The target is a DUF1871 domain-containing protein from Streptomycetaceae, and the sequence used here may be just one domain of it.

Target sequence: MRPGTDAAENDLRHLLNEWDPIGVADDVQDEYDCMLAPLLQRLRGGADQADIGAFLRQELEDHFGLDPLGLRPDAMAARVIDWWATVGRADRAGCV

Starting design, an 89-residue minibinder: SNELSSEAKRQALRVIRAAIREVRRAERAGREPRLELSEEEREYARKARLFMEQFPESAERMVAAGLNLSEEEARERAERIREEYFPPQ

Co-folded model of the target and the binder:
């Protein structure tokens, strides 16, 4: 389709880099890029906060080898859902 | 001239995380760490050393987070991990 996907990816990359659970975002801005397509697929499929939280917990444990409890994946999932809602509003408005 | 591509950085981080994870597991089990890398991963080990040399603050944060260490302890431990598991060519 078109460049709108790139903007969503850039926004989501920024959110993940702000979260930065392994502490490398100052020097590695694409460490979390492996999660972008799976997250967007889930969001486009109607995933809710619980679904996103489960995905983030699984990635922390299985991909990154971290204990997820101290990294607050549910809070990050809420931020992702809130952000996704703004993407939907911006698309419908057509002027942003 | 030793710039790491985005892919090389991710490959480096993969084996750095593996080393930290093995150190953590070995310490909890009271045993010696034994990092075993495949032939492909040994190529990533060279990239891991370059990353740790070029981005020491990121490496130190990874080690601090993975081993629950203070900033000073993490700096010293990162150097030990680098030299023990990712020695120069």
């Amino acid at each position: 389709m078109r460049p709108g996907t790139d903007a969503a990816e850039n926004d989501l990359r920024h959110l993940l880099n702000e979260w930065d659970p392994i502490g490398v975002a100052d020097d590695v801005q694409d460490e979390y890029d492996c999660m972008l397509a799976p997250l967007l697929q889930r969001l486009r499929g109607g995933a809710d906060q619980a679904d996103i939280g489960a995905f983030l917990r699984q990635e922390l444990e299985d991909h990154f080898g971290l204990d997820p409890l101290g990294l607050r994946p549910d809070a990050m999932a809420a931020r992702v859902i809130d952000w996704w809602a703004t993407v939907g509003r911006a698309d419908r408005a057509g002027c942003v | 001239s030793n710039e790491l591509s985005s892919e090389a950085k991710r490959q480096a981080l993969r084996v750095i995380r593996a080393a930290i994870r093995e150190v953590r597991r070995a310490e909890r089990a009271g045993r010696e760490p034994r990092l075993e890398l495949s032939e492909e991963e040994r190529e990533y080990a060279r990239k891991a050393r370059l990353f740790m040399e070029q981005f020491p603050e990121s490496a130190e944060r990874m080690v601090a987070a993975g081993l629950n260490l203070s900033e000073e302890e993490a700096r010293e431990r990162a150097e030990r991990i680098r030299e023990e598991y990712f020695p120069p060519q």

The site on the target spans two stretches, Pro21 to Glu31 and Asp62 to Asp67. Much of it is loop, and it mixes acidic and hydrophobic side chains. All structures and outcomes here are inferred from computer predictions rather than measured. Each design is made from and compared with the baseline, the best design so far.

## Design 1: S58H

Problem: What happens when binder Ser58, in helix 3, becomes histidine?

Solution: Predicted affinity decreases. Neither this design nor the starting one can be placed reliably on the target, so contacts cannot explain the difference. The starting design remains the baseline.

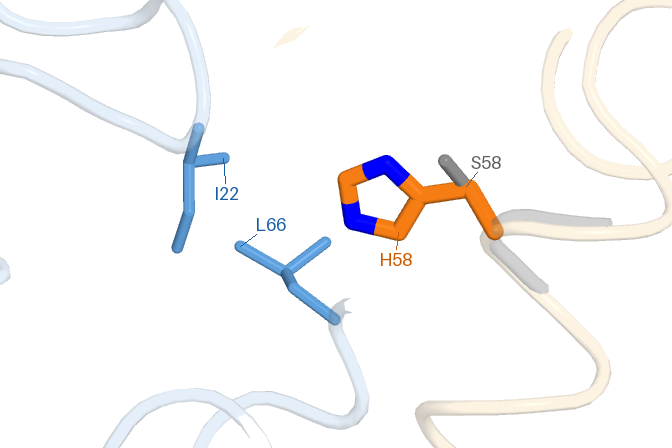
S58H near target Ile22 and Leu66, with the old binder laid onto the new pose, the old side chain in gray, the new in orange and target residues in blue. Only one of the repeated predictions is pictured each time, with dashes for its possible hydrogen bonds; the discussion ignores those that don't recur across predictions.

## Design 2: N68K

Problem: How does lysine compare with asparagine at binder loop position 68?

Solution: Predicted binding is improved. The binder now adopts a well-defined pose, in which its Lys68 rests against target Asp67 and forms a salt bridge. Lysine is longer than asparagine and positively charged, which probably lets it anchor the loop to this acidic residue. N68K is carried forward.

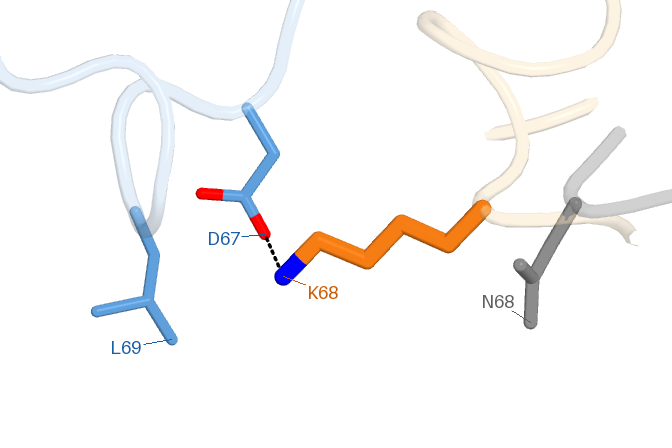
N68K beside target Asp67 and Leu69.

## Design 3: R17M + R24Y + M62W

Problem: What follows from replacing two arginines in binder helix 1 with methionine and tyrosine, and Met62 in helix 3 with tryptophan?

Solution: Predicted affinity decreases sharply, so the baseline stands. There, binder Arg17 forms a salt bridge with target Glu31 and lies against Phe64, while binder Arg24 hydrogen-bonds to the backbone of target Gly65. Binder Met62 touches target Ile22 and Val24 and shares a backbone hydrogen bond with Ile22. The new design has no reliable placement. Lost arginine contacts or tryptophan's bulk could be responsible, but the effects cannot be separated.

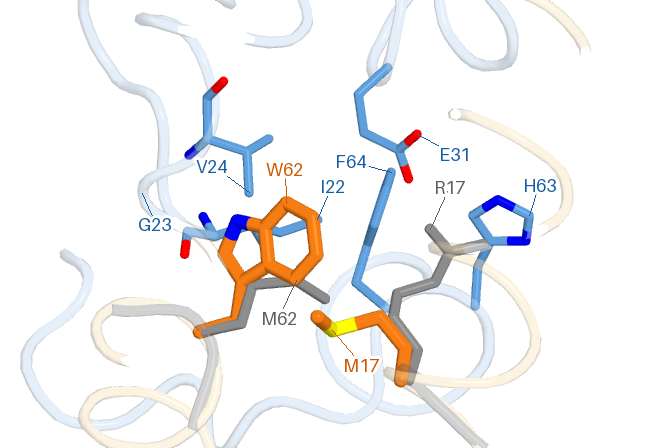
M62W and R17M laid onto the earlier pose, near target Ile22, Val24, Glu31 and Phe64.

## Design 4: S58D

Problem: What does aspartate do in place of binder Ser58?

Solution: It is predicted to be very harmful. The serine sits against target Val24 and hydrogen-bonds to target Asp27, whereas with aspartate the pose becomes uncertain. Repulsion from Asp27 is a likely cause. Since histidine also fares poorly, a small, neutral hydroxyl may suit this spot, and Ser58 stays.

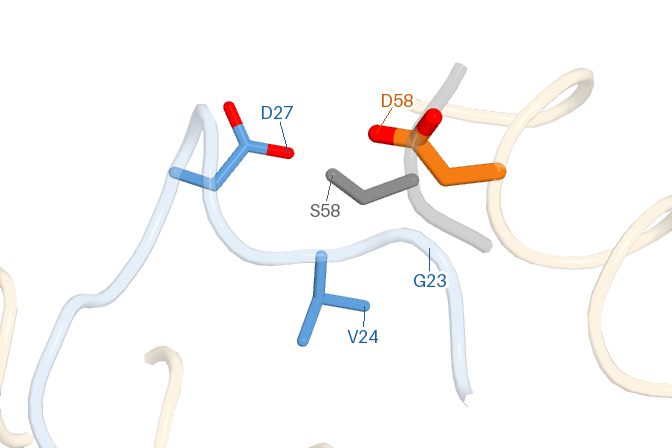
S58D with target Gly23, Val24 and Asp27.

## Design 5: K68R

Problem: How does arginine compare with lysine at binder loop position 68?

Solution: This design is expected to be a weaker binder. Lys68 pairs with target Asp67, but Arg68 yields no dependable pose. Positive charge alone is apparently insufficient, and lysine's compact tip may fit better than arginine's broad one. The baseline keeps lysine.

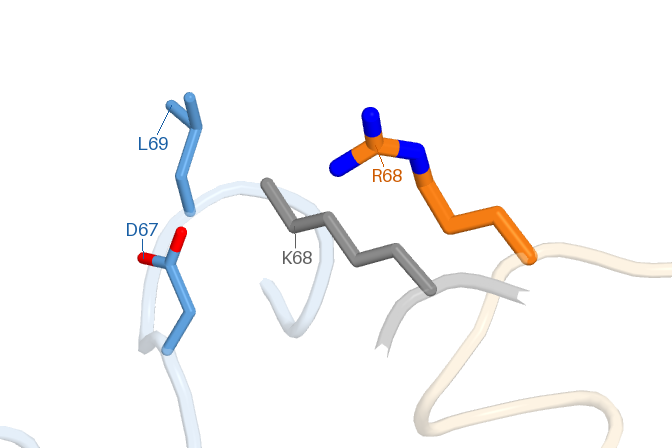
K68R beside target Asp67 and Leu69.

## Design 6: F55K

Problem: What is the effect of turning Phe55, in a binder loop, into lysine?

Solution: Predicted binding is greatly reduced. Phe55 lies against target Asp27, and with lysine the binder has no clear position. Although lysine could in principle pair with that aspartate, shape seems to matter more here than opposite charge. The change is dropped.

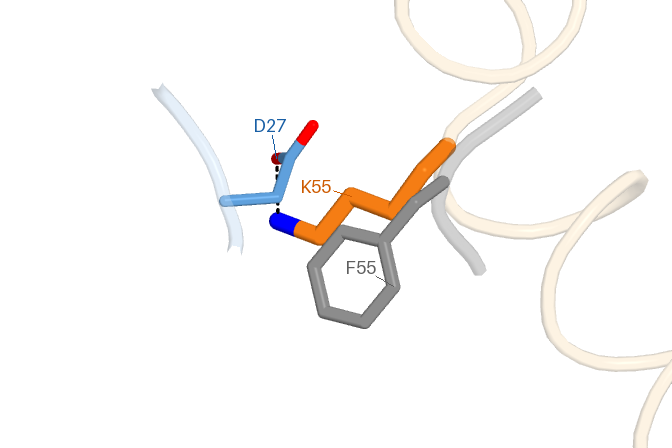
F55K next to target Asp27.

## Design 7: R61M

Problem: How does the design fare with methionine replacing Arg61 in binder helix 3?

Solution: Predicted affinity decreases steeply. Arg61 rests on target Gly23, hydrogen-bonds to its backbone and forms a salt bridge with target Asp26. Methionine's side chain can supply neither polar interaction, which may be why the pose is no longer well defined. Arg61 is retained.

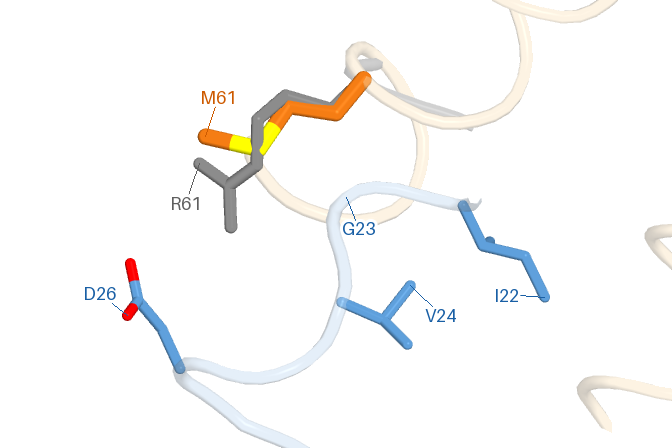
R61M laid onto the earlier pose, with target Ile22, Gly23, Val24 and Asp26.

## Design 8: E27A + E57K + I81L

Problem: What happens when binder Glu27 (helix 1) becomes alanine, Glu57 (helix 3) lysine and Ile81 (helix 4) leucine?

Solution: The combination is predicted to be helpful. None of these positions makes consistent contact with the target before or after, so direct contacts do not explain the gain. A more positive binder may suit the acidic site, but no single change can be credited. All three enter the baseline.

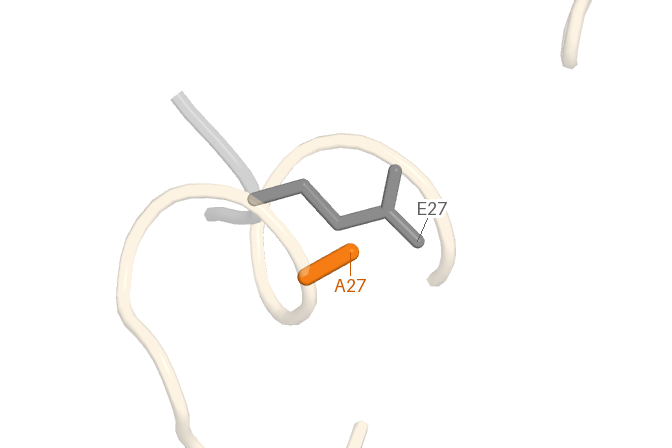
E27A, with no target residue close enough to be drawn.

## Design 9: K47N

Problem: What does asparagine do in place of Lys47 in binder helix 2?

Solution: A much weaker binder is expected. Lys47 has no persistent partner on the target, yet replacing it leaves the pose uncertain. The contacts offer no explanation, though lost positive charge or a less stable helix could contribute. The baseline stands.

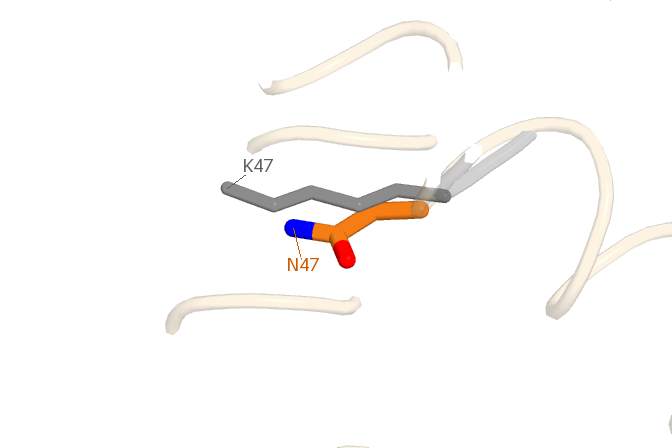
K47N, with no target residue near enough to appear.

## Design 10: M62A

Problem: What follows from shortening Met62, in binder helix 3, to alanine?

Solution: Predicted affinity increases greatly. Met62 presses against target Ile22 and Val24, with a backbone hydrogen bond to Ile22, whereas Ala62 only grazes the pair. New contacts appear elsewhere: binder Ala65 meets target Ile22, and binder Arg21 hydrogen-bonds to the backbone of target His63. Removing bulk probably lets the binder settle into a better overall fit. M62A is carried forward.

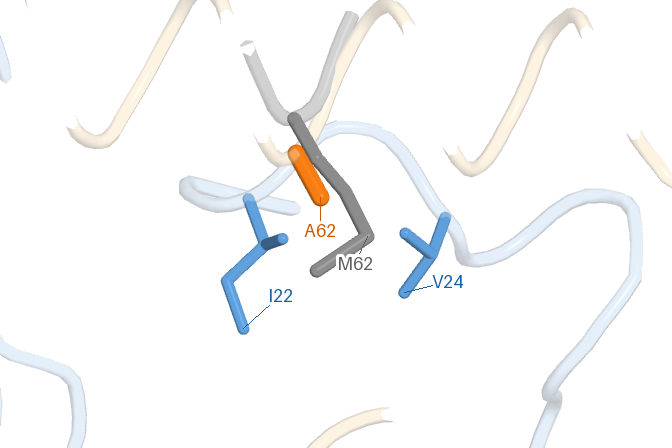
M62A facing target Ile22 and Val24.

## Design 11: L13H

Problem: How does histidine compare with Leu13 in binder helix 1?

Solution: Predicted binding is strongly reduced. Leu13 nestles among target Val24, Val28 and Glu31, while the histidine design cannot be placed with confidence. A polar ring is probably a poor match for the two hydrophobic valines. Leucine stays.

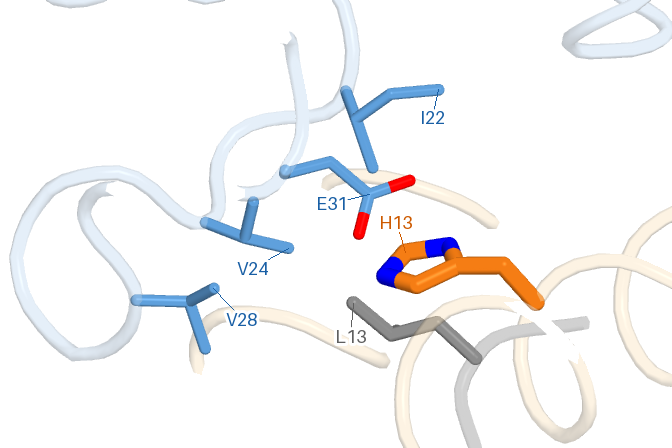
L13H among target Ile22, Val24, Val28 and Glu31.

## Design 12: R61E

Problem: What is the effect of glutamate in place of binder Arg61?

Solution: The change is predicted to be very harmful and is dropped. In the current baseline, Arg61 still touches target Gly23 and hydrogen-bonds to its backbone, while Glu61 gives no trustworthy pose. Like methionine, glutamate has no side-chain donor for that bond, a plausible common cause. The acidic loop may also repel it.

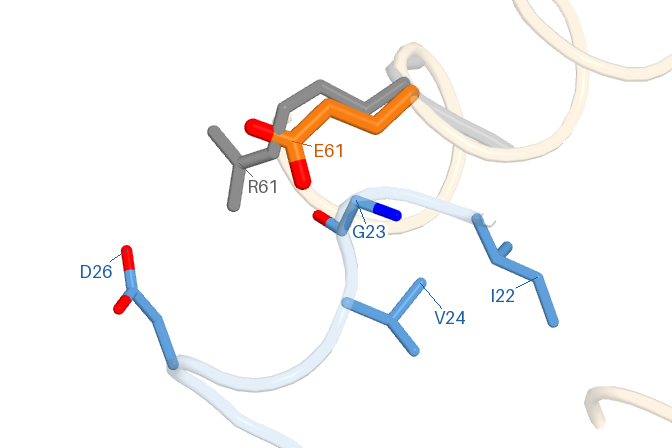
R61E laid onto the earlier pose, near target Ile22, Gly23, Val24 and Asp26.

## Design 13: S58D

Problem: How does aspartate at binder position 58 fare in the current baseline?

Solution: Predicted affinity again decreases sharply. Ser58 now fits against both target Val24 and Asp27, keeping its hydrogen bond to Asp27, and aspartate leaves the placement unresolved. The same result on two baselines supports the idea of charge repulsion. Serine is kept.

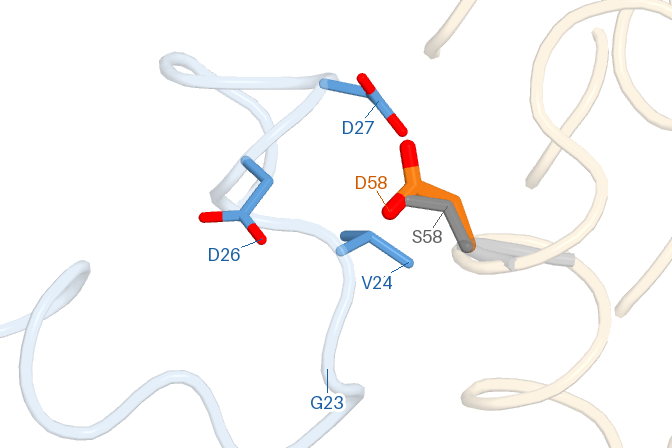
S58D laid onto the earlier pose, with target Gly23, Val24, Asp26 and Asp27.

## Design 14: F55L

Problem: What happens when leucine replaces binder Phe55?

Solution: This is expected to be a far weaker binder. The phenylalanine ring leans on target Asp27, but leucine gives no convincing pose. Hydrophobicity alone seems insufficient, perhaps because a branched side chain cannot reproduce a flat ring's contact. The baseline is retained.

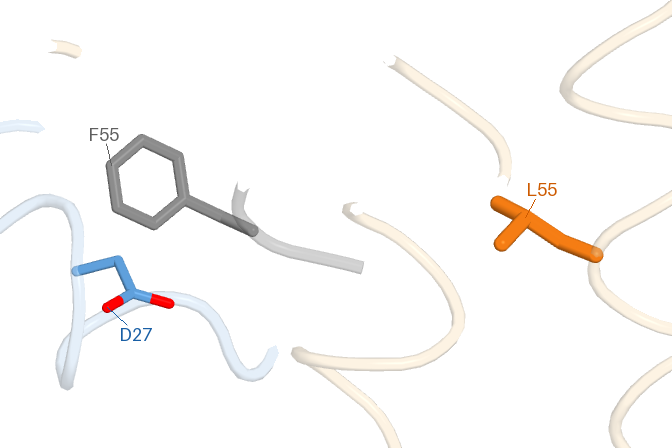
F55L laid onto the earlier pose, beside target Asp27.

## Design 15: L13Q + R17W + R21S

Problem: What do glutamine, tryptophan and serine do at positions 13, 17 and 21 of binder helix 1?

Solution: Predicted binding is greatly reduced. In the baseline, binder Leu13 contacts target Val24, Val28 and Glu31. Binder Arg17 pairs with target Glu31, touches Phe64 and hydrogen-bonds to the His63 backbone, while binder Arg21 bonds to the backbone of target Asp62 and His63. With all three replaced, the pose is uncertain. Disrupting this helix face probably explains the loss, though each change's share is unknown. None is kept.

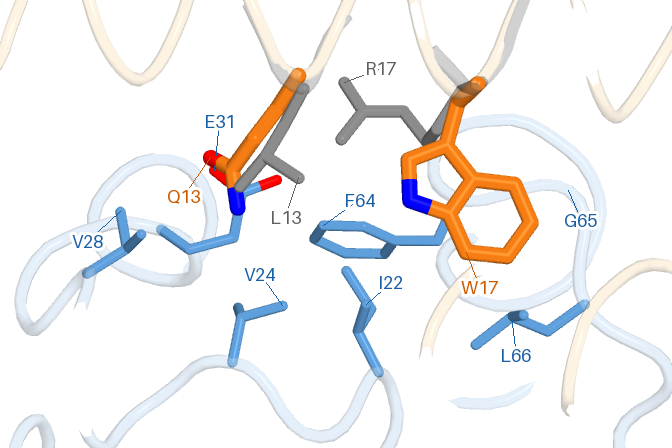
R17W and L13Q laid onto the earlier pose, near target Val24, Val28, Glu31 and Phe64.

## Design 16: F55N

Problem: How does asparagine fare in place of binder Phe55?

Solution: Predicted affinity decreases, though less severely than with lysine or leucine. Asn55 still lies against target Asp27. Its planar amide may partly mimic the flat ring, which neither of those side chains can do. Phe55 stays.

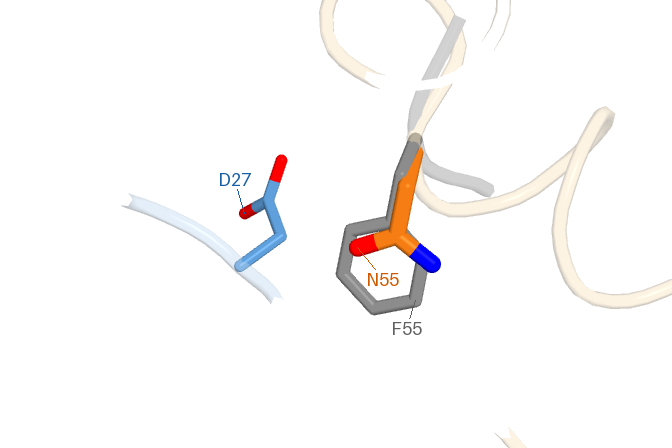
F55N next to target Asp27.

## The best design and what the target favors

Design 10 is the best overall, carrying E27A + E57K + M62A + N68K + I81L. Its predicted binding is greatly improved over the start, and its interface is modelled with confidence.

Final sequence: SNELSSEAKRQALRVIRAAIREVRRAARAGREPRLELSEEEREYARKARLFMEQFPKSAERAVAAGLKLSEEEARERAERLREEYFPPQ

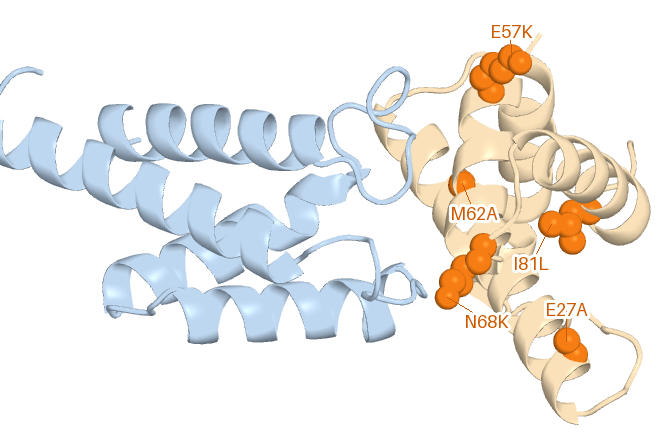
The whole final complex, with the target in pale blue, the binder in pale orange and side chains that differ from the start as orange spheres.

The predictions favor a binder that covers the target's hydrophobic residues and offers positive charges and hydrogen-bond donors to its acids and backbone. On binder helix 1, that means hydrophobic Leu13 against target Val24 and Val28, with Arg17, Arg21 and Arg24 reaching target Glu31 and the backbone of Asp62, His63 and Gly65. These arginines are changed only in combinations, so their individual importance is uncertain. Binder Ser6 and Arg10 also engage target Asp30, and binder Lys9 and Phe51 touch target Val28, though no design tests them.

Elsewhere on the binder, the predictions favor a flat ring at 55 and a small hydroxyl at 58 beside target Asp27, arginine at 61 for the target's Gly23 backbone, and lysine at 68 for target Asp67. Opposite target Ile22, they favor a small residue at 62, which appears to bring binder Ala65 into contact. They argue against acids at 58 or 61, bulk at 62, a polar ring at 13 and replacing Lys47 with asparagine. Even conservative swaps, leucine at 55 or arginine at 68, reduce predicted binding, so this target appears to select for shape as well as charge.